A binder to EspC, a type VII excreted virulence factor from Micromonospora, had to cover a long, mostly helical surface on which aliphatic and aromatic side chains lay among histidines and acidic residues. The chemical problem was to shield the nonpolar groups from water while accommodating their polar neighbours. Variants of an 83-residue minibinder, built from two helices joined by a loop, were compared at this site. All structures and effects described here came from computation, and none was measured experimentally.

Target sequence: MTQPMHTEPEVLAGAAQTIAGVGVELESGLGALEATVTSENPWGADEPGSVFGAAYTEVLSHALEAYGSHVQLLLTAAEGLADWAQQVVDTDQQADQLFAALHGRLGA

Starting binder sequence: SKKAVKKAMKKVYKPFKKPMDKVIKKLKKAKKDFIKEIDDLDDDVSPKPKKEAKERFSKIVDNIIEILETDVQSVKDLVDAFN

Modelled complex:
Amino acid sequence: MTQPMHTEPEVLAGAAQTIAGVGVELESGLGALEATVTSENPWGADEPGSVFGAAYTEVLSHALEAYGSHVQLLLTAAEGLADWAQQVVDTDQQADQLFAALHGRLGA
Amino acid sequence: SKKAVKKAMKKVYKPFKKPMDKVIKKLKKAKKDFIKEIDDLDDDVSPKPKKEAKERFSKIVDNIIEILETDVQSVKDLVDAFN
Repeated sequence: MTQPMHTEPEVLAGAAQTIAGVGVELESGLGALEATVTSENPWGADEPGSVFGAAYTEVLSHALEAYGSHVQLLLTAAEGLADWAQQVVDTDQQADQLFAALHGRLGA
Repeated sequence: SKKAVKKAMKKVYKPFKKPMDKVIKKLKKAKKDFIKEIDDLDDDVSPKPKKEAKERFSKIVDNIIEILETDVQSVKDLVDAFN
């Protein structure tokens, strides 16, 4: 039998998982970048001047901060998508509760 | 020297850019896949909620991609300033 029809909340929940997975993958890449730039290769220690070292450090700090903020952005977006999926589910439950209450008033 | 600066900047920029490019590609695919999955929903679903879901999801993903691309360019501009 074919897969059941996806509902909007199920499609949203799947998309949330996909975005979270991308965020986790980027977080792993951040770890690899940090390891690369802090390895035993003392490049920069053999390079000229404190001016070069300061410029390099500034670029590195900017890249690491941007990278970390992007991981957080992706994880936050995934949470927002999951919340959206839950809001759809909650709306369906509110409708069911209304119909149950209405049925009780009209039923005998 | 100028050669040393270029070499050091490349060691930061390339490992930064490569994962960002990969993530951007995956986000573009995720947007395409979401739109297809919404379009494949049962025809009993009203077209207005489908359109709104596609538009809202696309806007979220496009905003993320724009931020990533802007920050990749910002790092590139910093690297280029030392060339």

Each mutant was made from, and compared with, the reference, meaning the best design up to that point and initially the starting binder. All substitutions were in the binder.

The Met9→Ser mutant scored level with the reference and was not retained. In the first helix, methionine had rested against target Ala55 and Val59, whereas serine only grazed target Tyr56. The methionine contacts therefore appeared dispensable in this background.

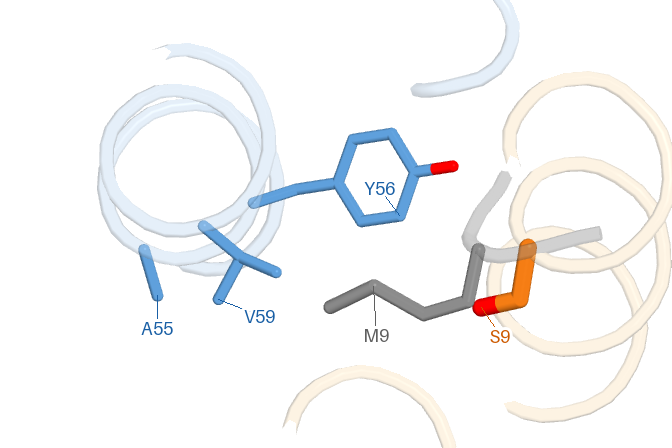
Met9→Ser is shown with the old side chain in gray, the new one in orange, and target Ala55, Tyr56 and Val59 in blue. In every panel, a dashed line is a polar contact in that particular model; the text follows the consensus of the predictions, so the two can differ.

With Pro15→Val, the modelled interaction became much stronger, and this mutant became the reference. Both residues lay against target Leu33, while elsewhere binder Val23 gained target Leu74 and binder Ala8 lost target Trp43. Proline lacks the amide hydrogen needed for regular helical hydrogen bonding, so its removal probably helped the first helix settle along the target.

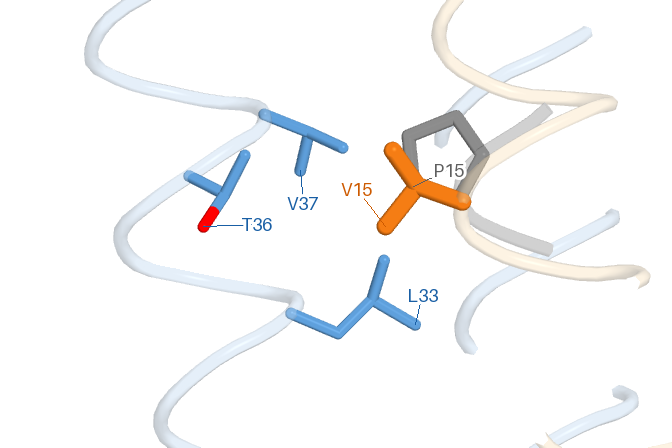
Pro15→Val is shown beside target Leu33, Thr36 and Val37.

Pro49→Val made no appreciable difference to the modelled interaction, and the reference stood. Either residue at this loop position merely brushed target Glu8, which suggested that valine found little nonpolar surface to cover.

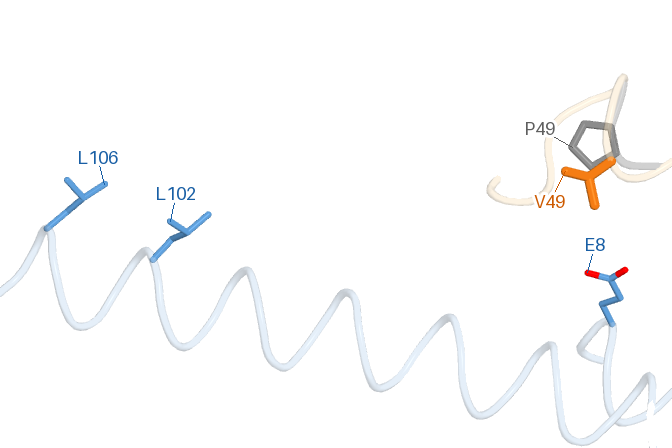
Pro49→Val is shown with target Glu8, Leu102 and Leu106.

The pair Ile67→Tyr and Leu78→Ile scored below the reference and was set aside. In the second helix, tyrosine kept the contact with target Leu73 and added His70, while isoleucine at position 78 kept target Val59 and His62 but lost Glu58. The bulkier ring or the β-branched isoleucine may have fitted less well, but their effects were not separated.

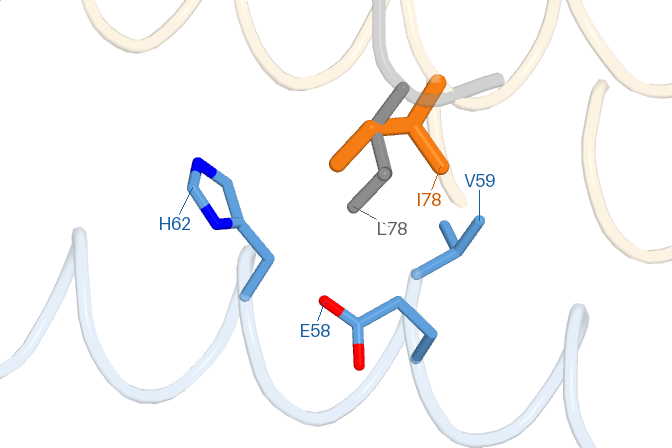
Leu78→Ile is shown near target Glu58, Val59 and His62.

Leu27→Val weakened the modelled interaction, so leucine was kept. This first-helix position exchanged its contact with target Leu74 for one with Ile19, and binder Met20 lost target Tyr67. Valine preserved the nonpolar character but apparently lacked the reach that this site favored.

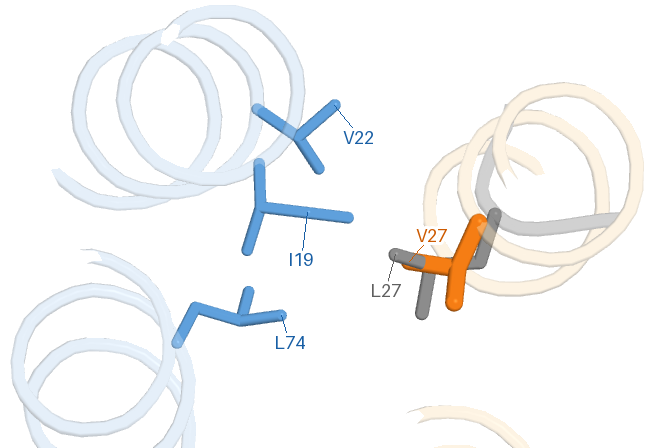
Leu27→Val is shown among target Ile19, Val22 and Leu74.

When Phe34→Val was combined with Arg56→Tyr, the modelled interface deteriorated sharply, and neither was adopted. Phenylalanine in the first helix had covered target Val11, Leu12 and Ala15, of which valine reached only Ala15. In the second helix, tyrosine retained arginine's contact with target Trp84 and added Leu81, Thr91, Gln94 and Ala95. A wider footprint there was thus no guarantee of improvement. Loss of the phenyl ring was a plausible cause, although neither substitution was examined alone.

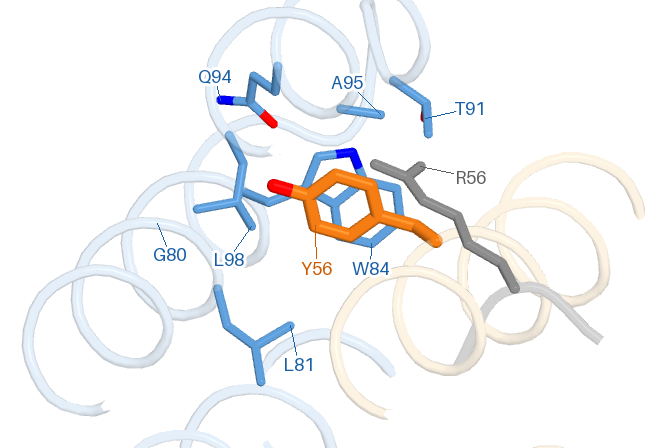
Arg56→Tyr is shown with target residues including Leu81, Trp84, Thr91, Gln94 and Ala95.

Lys10→Gln together with Ala53→Asp improved the modelled interface, and both were carried into the new reference. Position 10 in the first helix had no persistent target contact before or after. In the second helix, alanine had only skimmed target Glu8 and Trp84, whereas aspartate lay against both, despite sharing the glutamate's negative charge. Binder Lys11 also gained packing against target Glu40, and binder Pro49 against target Glu8. Closer packing may have outweighed the repulsion, but the gain could not be assigned to either substitution.

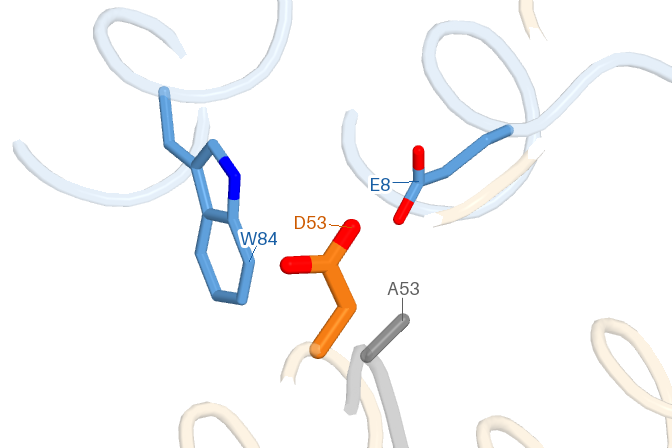
Ala53→Asp is shown beside target Glu8 and Trp84.

The mutant bearing Asp44→Ser and Pro49→Arg scored on a par with the reference and was not kept. Loop position 44 made no lasting target contact in either form. Arginine preserved proline's contact with target Glu8 and added a salt bridge, but binder Ile38 and Asp53 lost their packing on that glutamate, possibly offsetting any benefit.

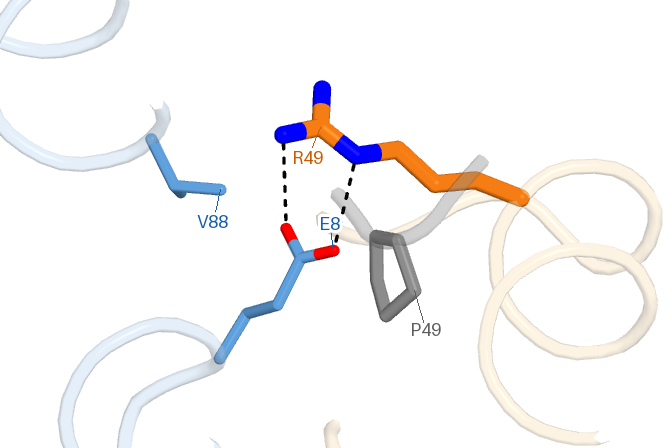
Pro49→Arg is shown with target Glu8 and Val88.

Pairing Pro47→Glu with Pro49→Arg left the modelled interaction essentially unchanged, and both prolines stayed. Arginine again formed a salt bridge with target Glu8, while glutamate gave up the contacts that binder Pro47 had made with target Pro9, Val88 and Asp92. These loop contacts seemed either minor or replaceable.

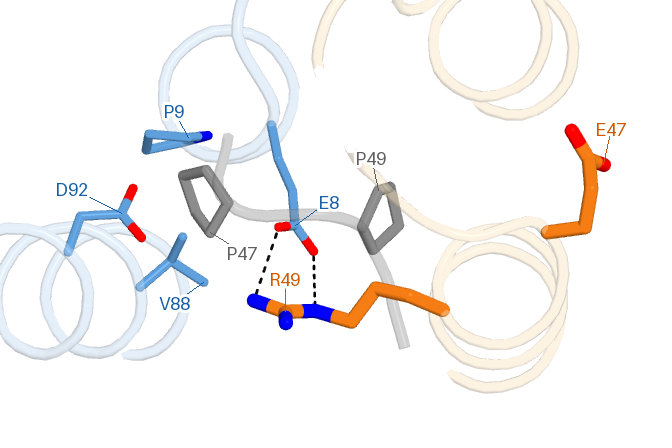
Pro47→Glu and Pro49→Arg are shown near target Glu8, Pro9, Val88 and Asp92.

On its own, Pro49→Arg scored about the same as the reference and did not replace it. The salt bridge to target Glu8 formed, while binder Ile38, Leu41 and Pro47 lost contact with target Glu8, His6 and Asp92, respectively. An ion pair on a loop may barely have repaid the cost of displacing water and ordering a long side chain.

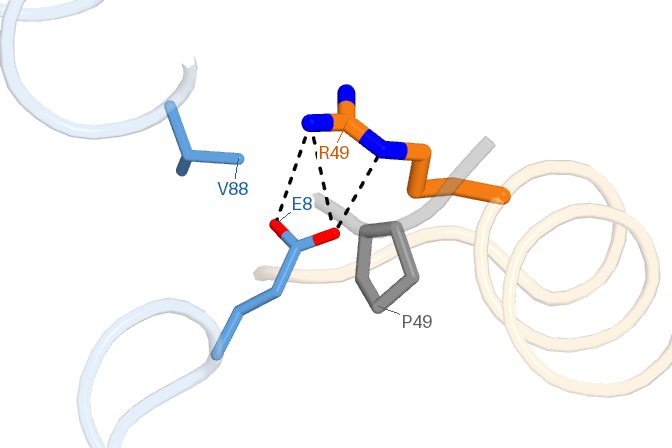
The single substitution Pro49→Arg is shown beside target Glu8 and Val88.

Lys48→His neither strengthened nor weakened the modelled interaction noticeably, and lysine remained. Whereas lysine had scarcely reached target Glu8, histidine lay against target Glu8 and Val88 and hydrogen-bonded to Asp92. The flanking binder residues Pro47 and Pro49 lost target Asp92 and Glu8, respectively, so the loop appeared to have traded one set of contacts for another.

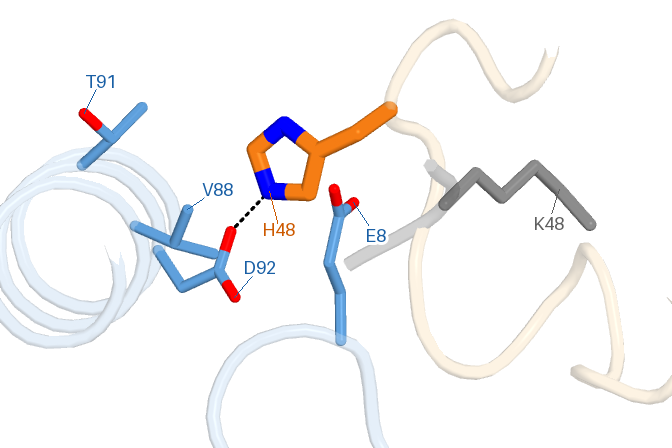
Lys48→His is shown with target Glu8, Val88, Thr91 and Asp92.

After Lys26→Leu, the modelled interaction was weaker, and the substitution was dropped. This first-helix lysine had both rested on target Val22 and formed a salt bridge with target Glu25. Leucine supplied only the nonpolar contact, which pointed to the lost charge pair as the likely cost.

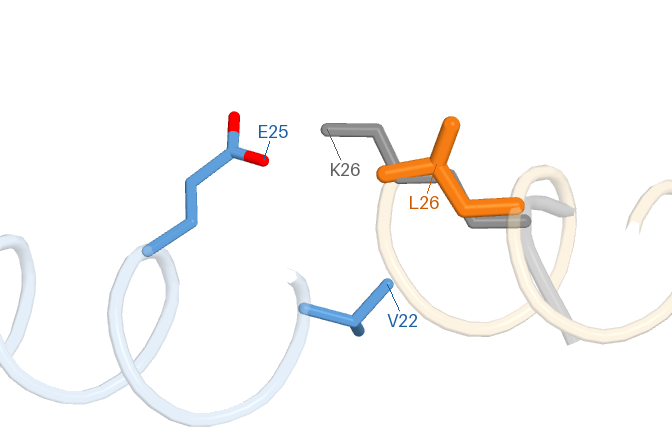
Lys26→Leu is shown beside target Val22 and Glu25.

The combination of Asp71→Glu and Leu78→Lys scored below the reference and was discarded. In the second helix, aspartate had hydrogen-bonded to target His70; the longer glutamate bonded to target His62 instead, while touching Ala66 and His70. Lysine kept target His62 and gained a salt bridge to Glu58, but lost leucine's contact with target Val59, as did binder Val12 and Val79. Either the redirected hydrogen bond or the reduced cover of that target valine could have been responsible.

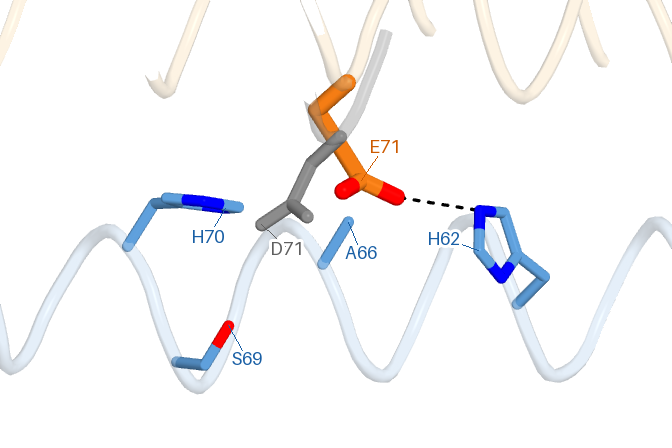
Asp71→Glu is shown among target His62, Ala66, Ser69 and His70.

Lys26→Met with Val45→Thr made the modelled interaction much weaker, leaving the reference in place. Methionine touched target Val22 and Glu25 but could not reproduce the salt bridge. In the loop, valine had made glancing contact with target Met5, His6 and Thr7, and threonine did so only with His6. The result agreed with a role for the lysine's charge, although the contacts did not explain why the decline was so large.

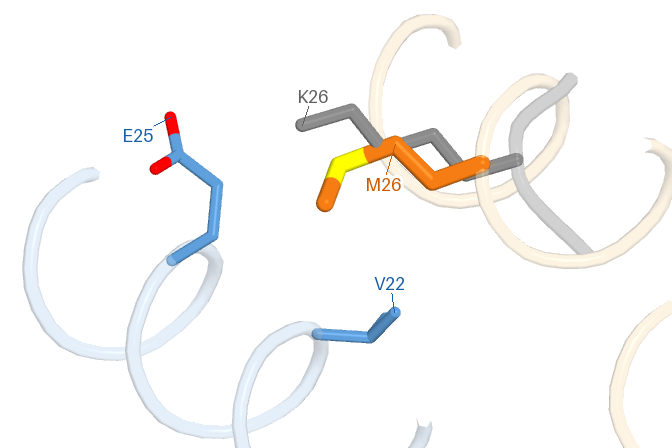
Lys26→Met is shown with target Val22 and Glu25.

The Arg56→Leu and Phe57→Arg mutant scored far below the reference and was rejected. Binder Arg56 had lain against target Trp84, and binder Phe57 against target Ala15, Leu81 and Trp84. The mutant could not be placed reliably on the target, so its contacts were unknown. Introducing a charge into the nonpolar site of the phenyl ring was a likely liability, though the leucine may also have contributed.

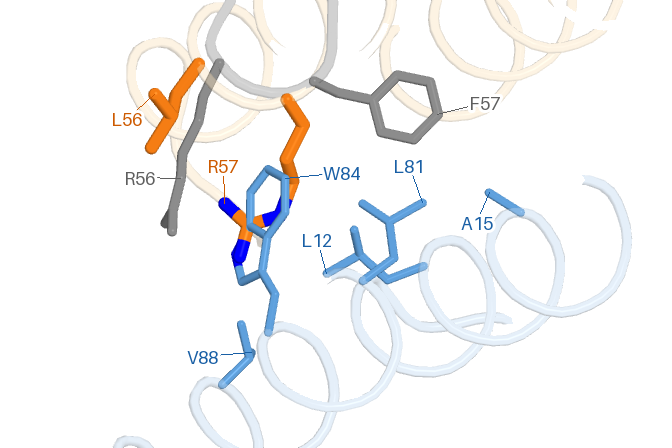
Arg56→Leu and Phe57→Arg are superimposed on the reference pose, with target Leu12, Ala15, Leu81, Trp84 and Val88.

With Val15→Gly and Ile67→Lys, the modelled interaction held roughly steady, and the reference was retained. Glycine hardly reached target Leu33, which valine had contacted, while lysine kept isoleucine's contact with target Leu73, presumably through its methylene groups. Unless the substitutions compensated for each other, this suggested that the earlier gain at position 15 owed more to removing proline than to the valine side chain.

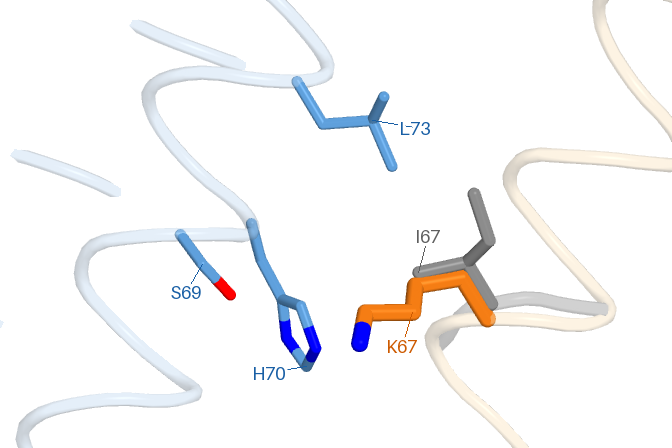
Ile67→Lys is shown near target Ser69, His70 and Leu73.

On introduction of Glu37→Leu and Asp53→Ile, the modelled interface deteriorated, and neither was carried forward. Leucine in the first helix touched target Val11 as glutamate had, and isoleucine kept target Glu8 and Trp84 while removing the close approach of like charges. Elsewhere, binder Ser46 gained a hydrogen bond to target Glu8, and binder Pro49 lost its contact there. The contacts offered no clear explanation for the decline.

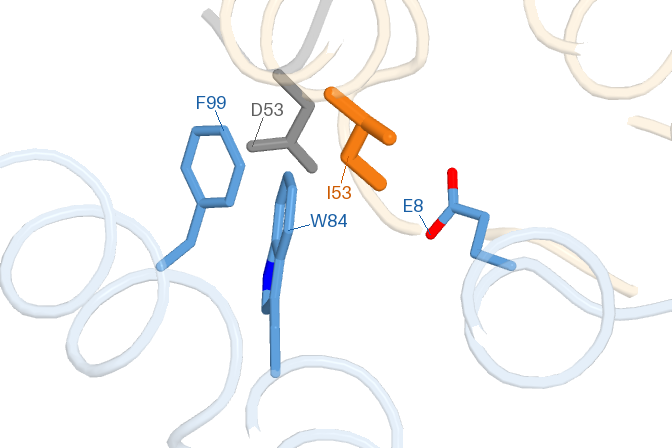
Asp53→Ile is shown beside target Glu8 and Trp84.

The best design overall carried Lys10→Gln, Pro15→Val and Ala53→Asp. It scored far above the starting binder, and its interface was predicted with confidence.

Final binder sequence: SKKAVKKAMQKVYKVFKKPMDKVIKKLKKAKKDFIKEIDDLDDDVSPKPKKEDKERFSKIVDNIIEILETDVQSVKDLVDAFN

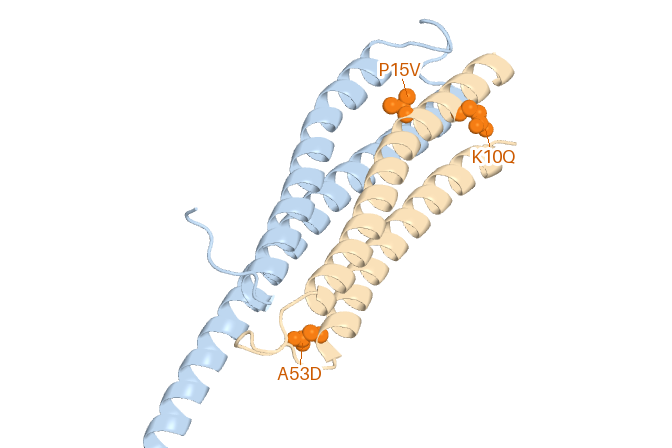
The whole final complex is shown with the target in pale blue, the binder in pale orange, and side chains that differ from the start as orange spheres.

Taken together, the predictions favored two helices presenting a long nonpolar face, with no proline at binder position 15. They favored the reach of leucine at position 27, toward target Leu74, and a long, positively charged side chain at position 26, able to lie on target Val22 while pairing with Glu25. Less directly, because the evidence came from paired substitutions, they supported aromatic rings at binder position 34, against target Val11 and Leu12, and at position 57, against target Ala15, Leu81 and Trp84. The same caution applied to binder Arg56 and Asp53 beside target Trp84, binder Asp71 hydrogen-bonded to target His70, and binder Leu78 over target Val59.

Binder position 9 and loop positions 44 and 47 to 49 tolerated the replacements tried, and new polar contacts from those loop positions brought no net predicted gain. The changes to avoid, on these predictions, were shortening the nonpolar side chains at positions 27 and 34, placing charges at positions 57 and 78, and removing the positive charge at position 26.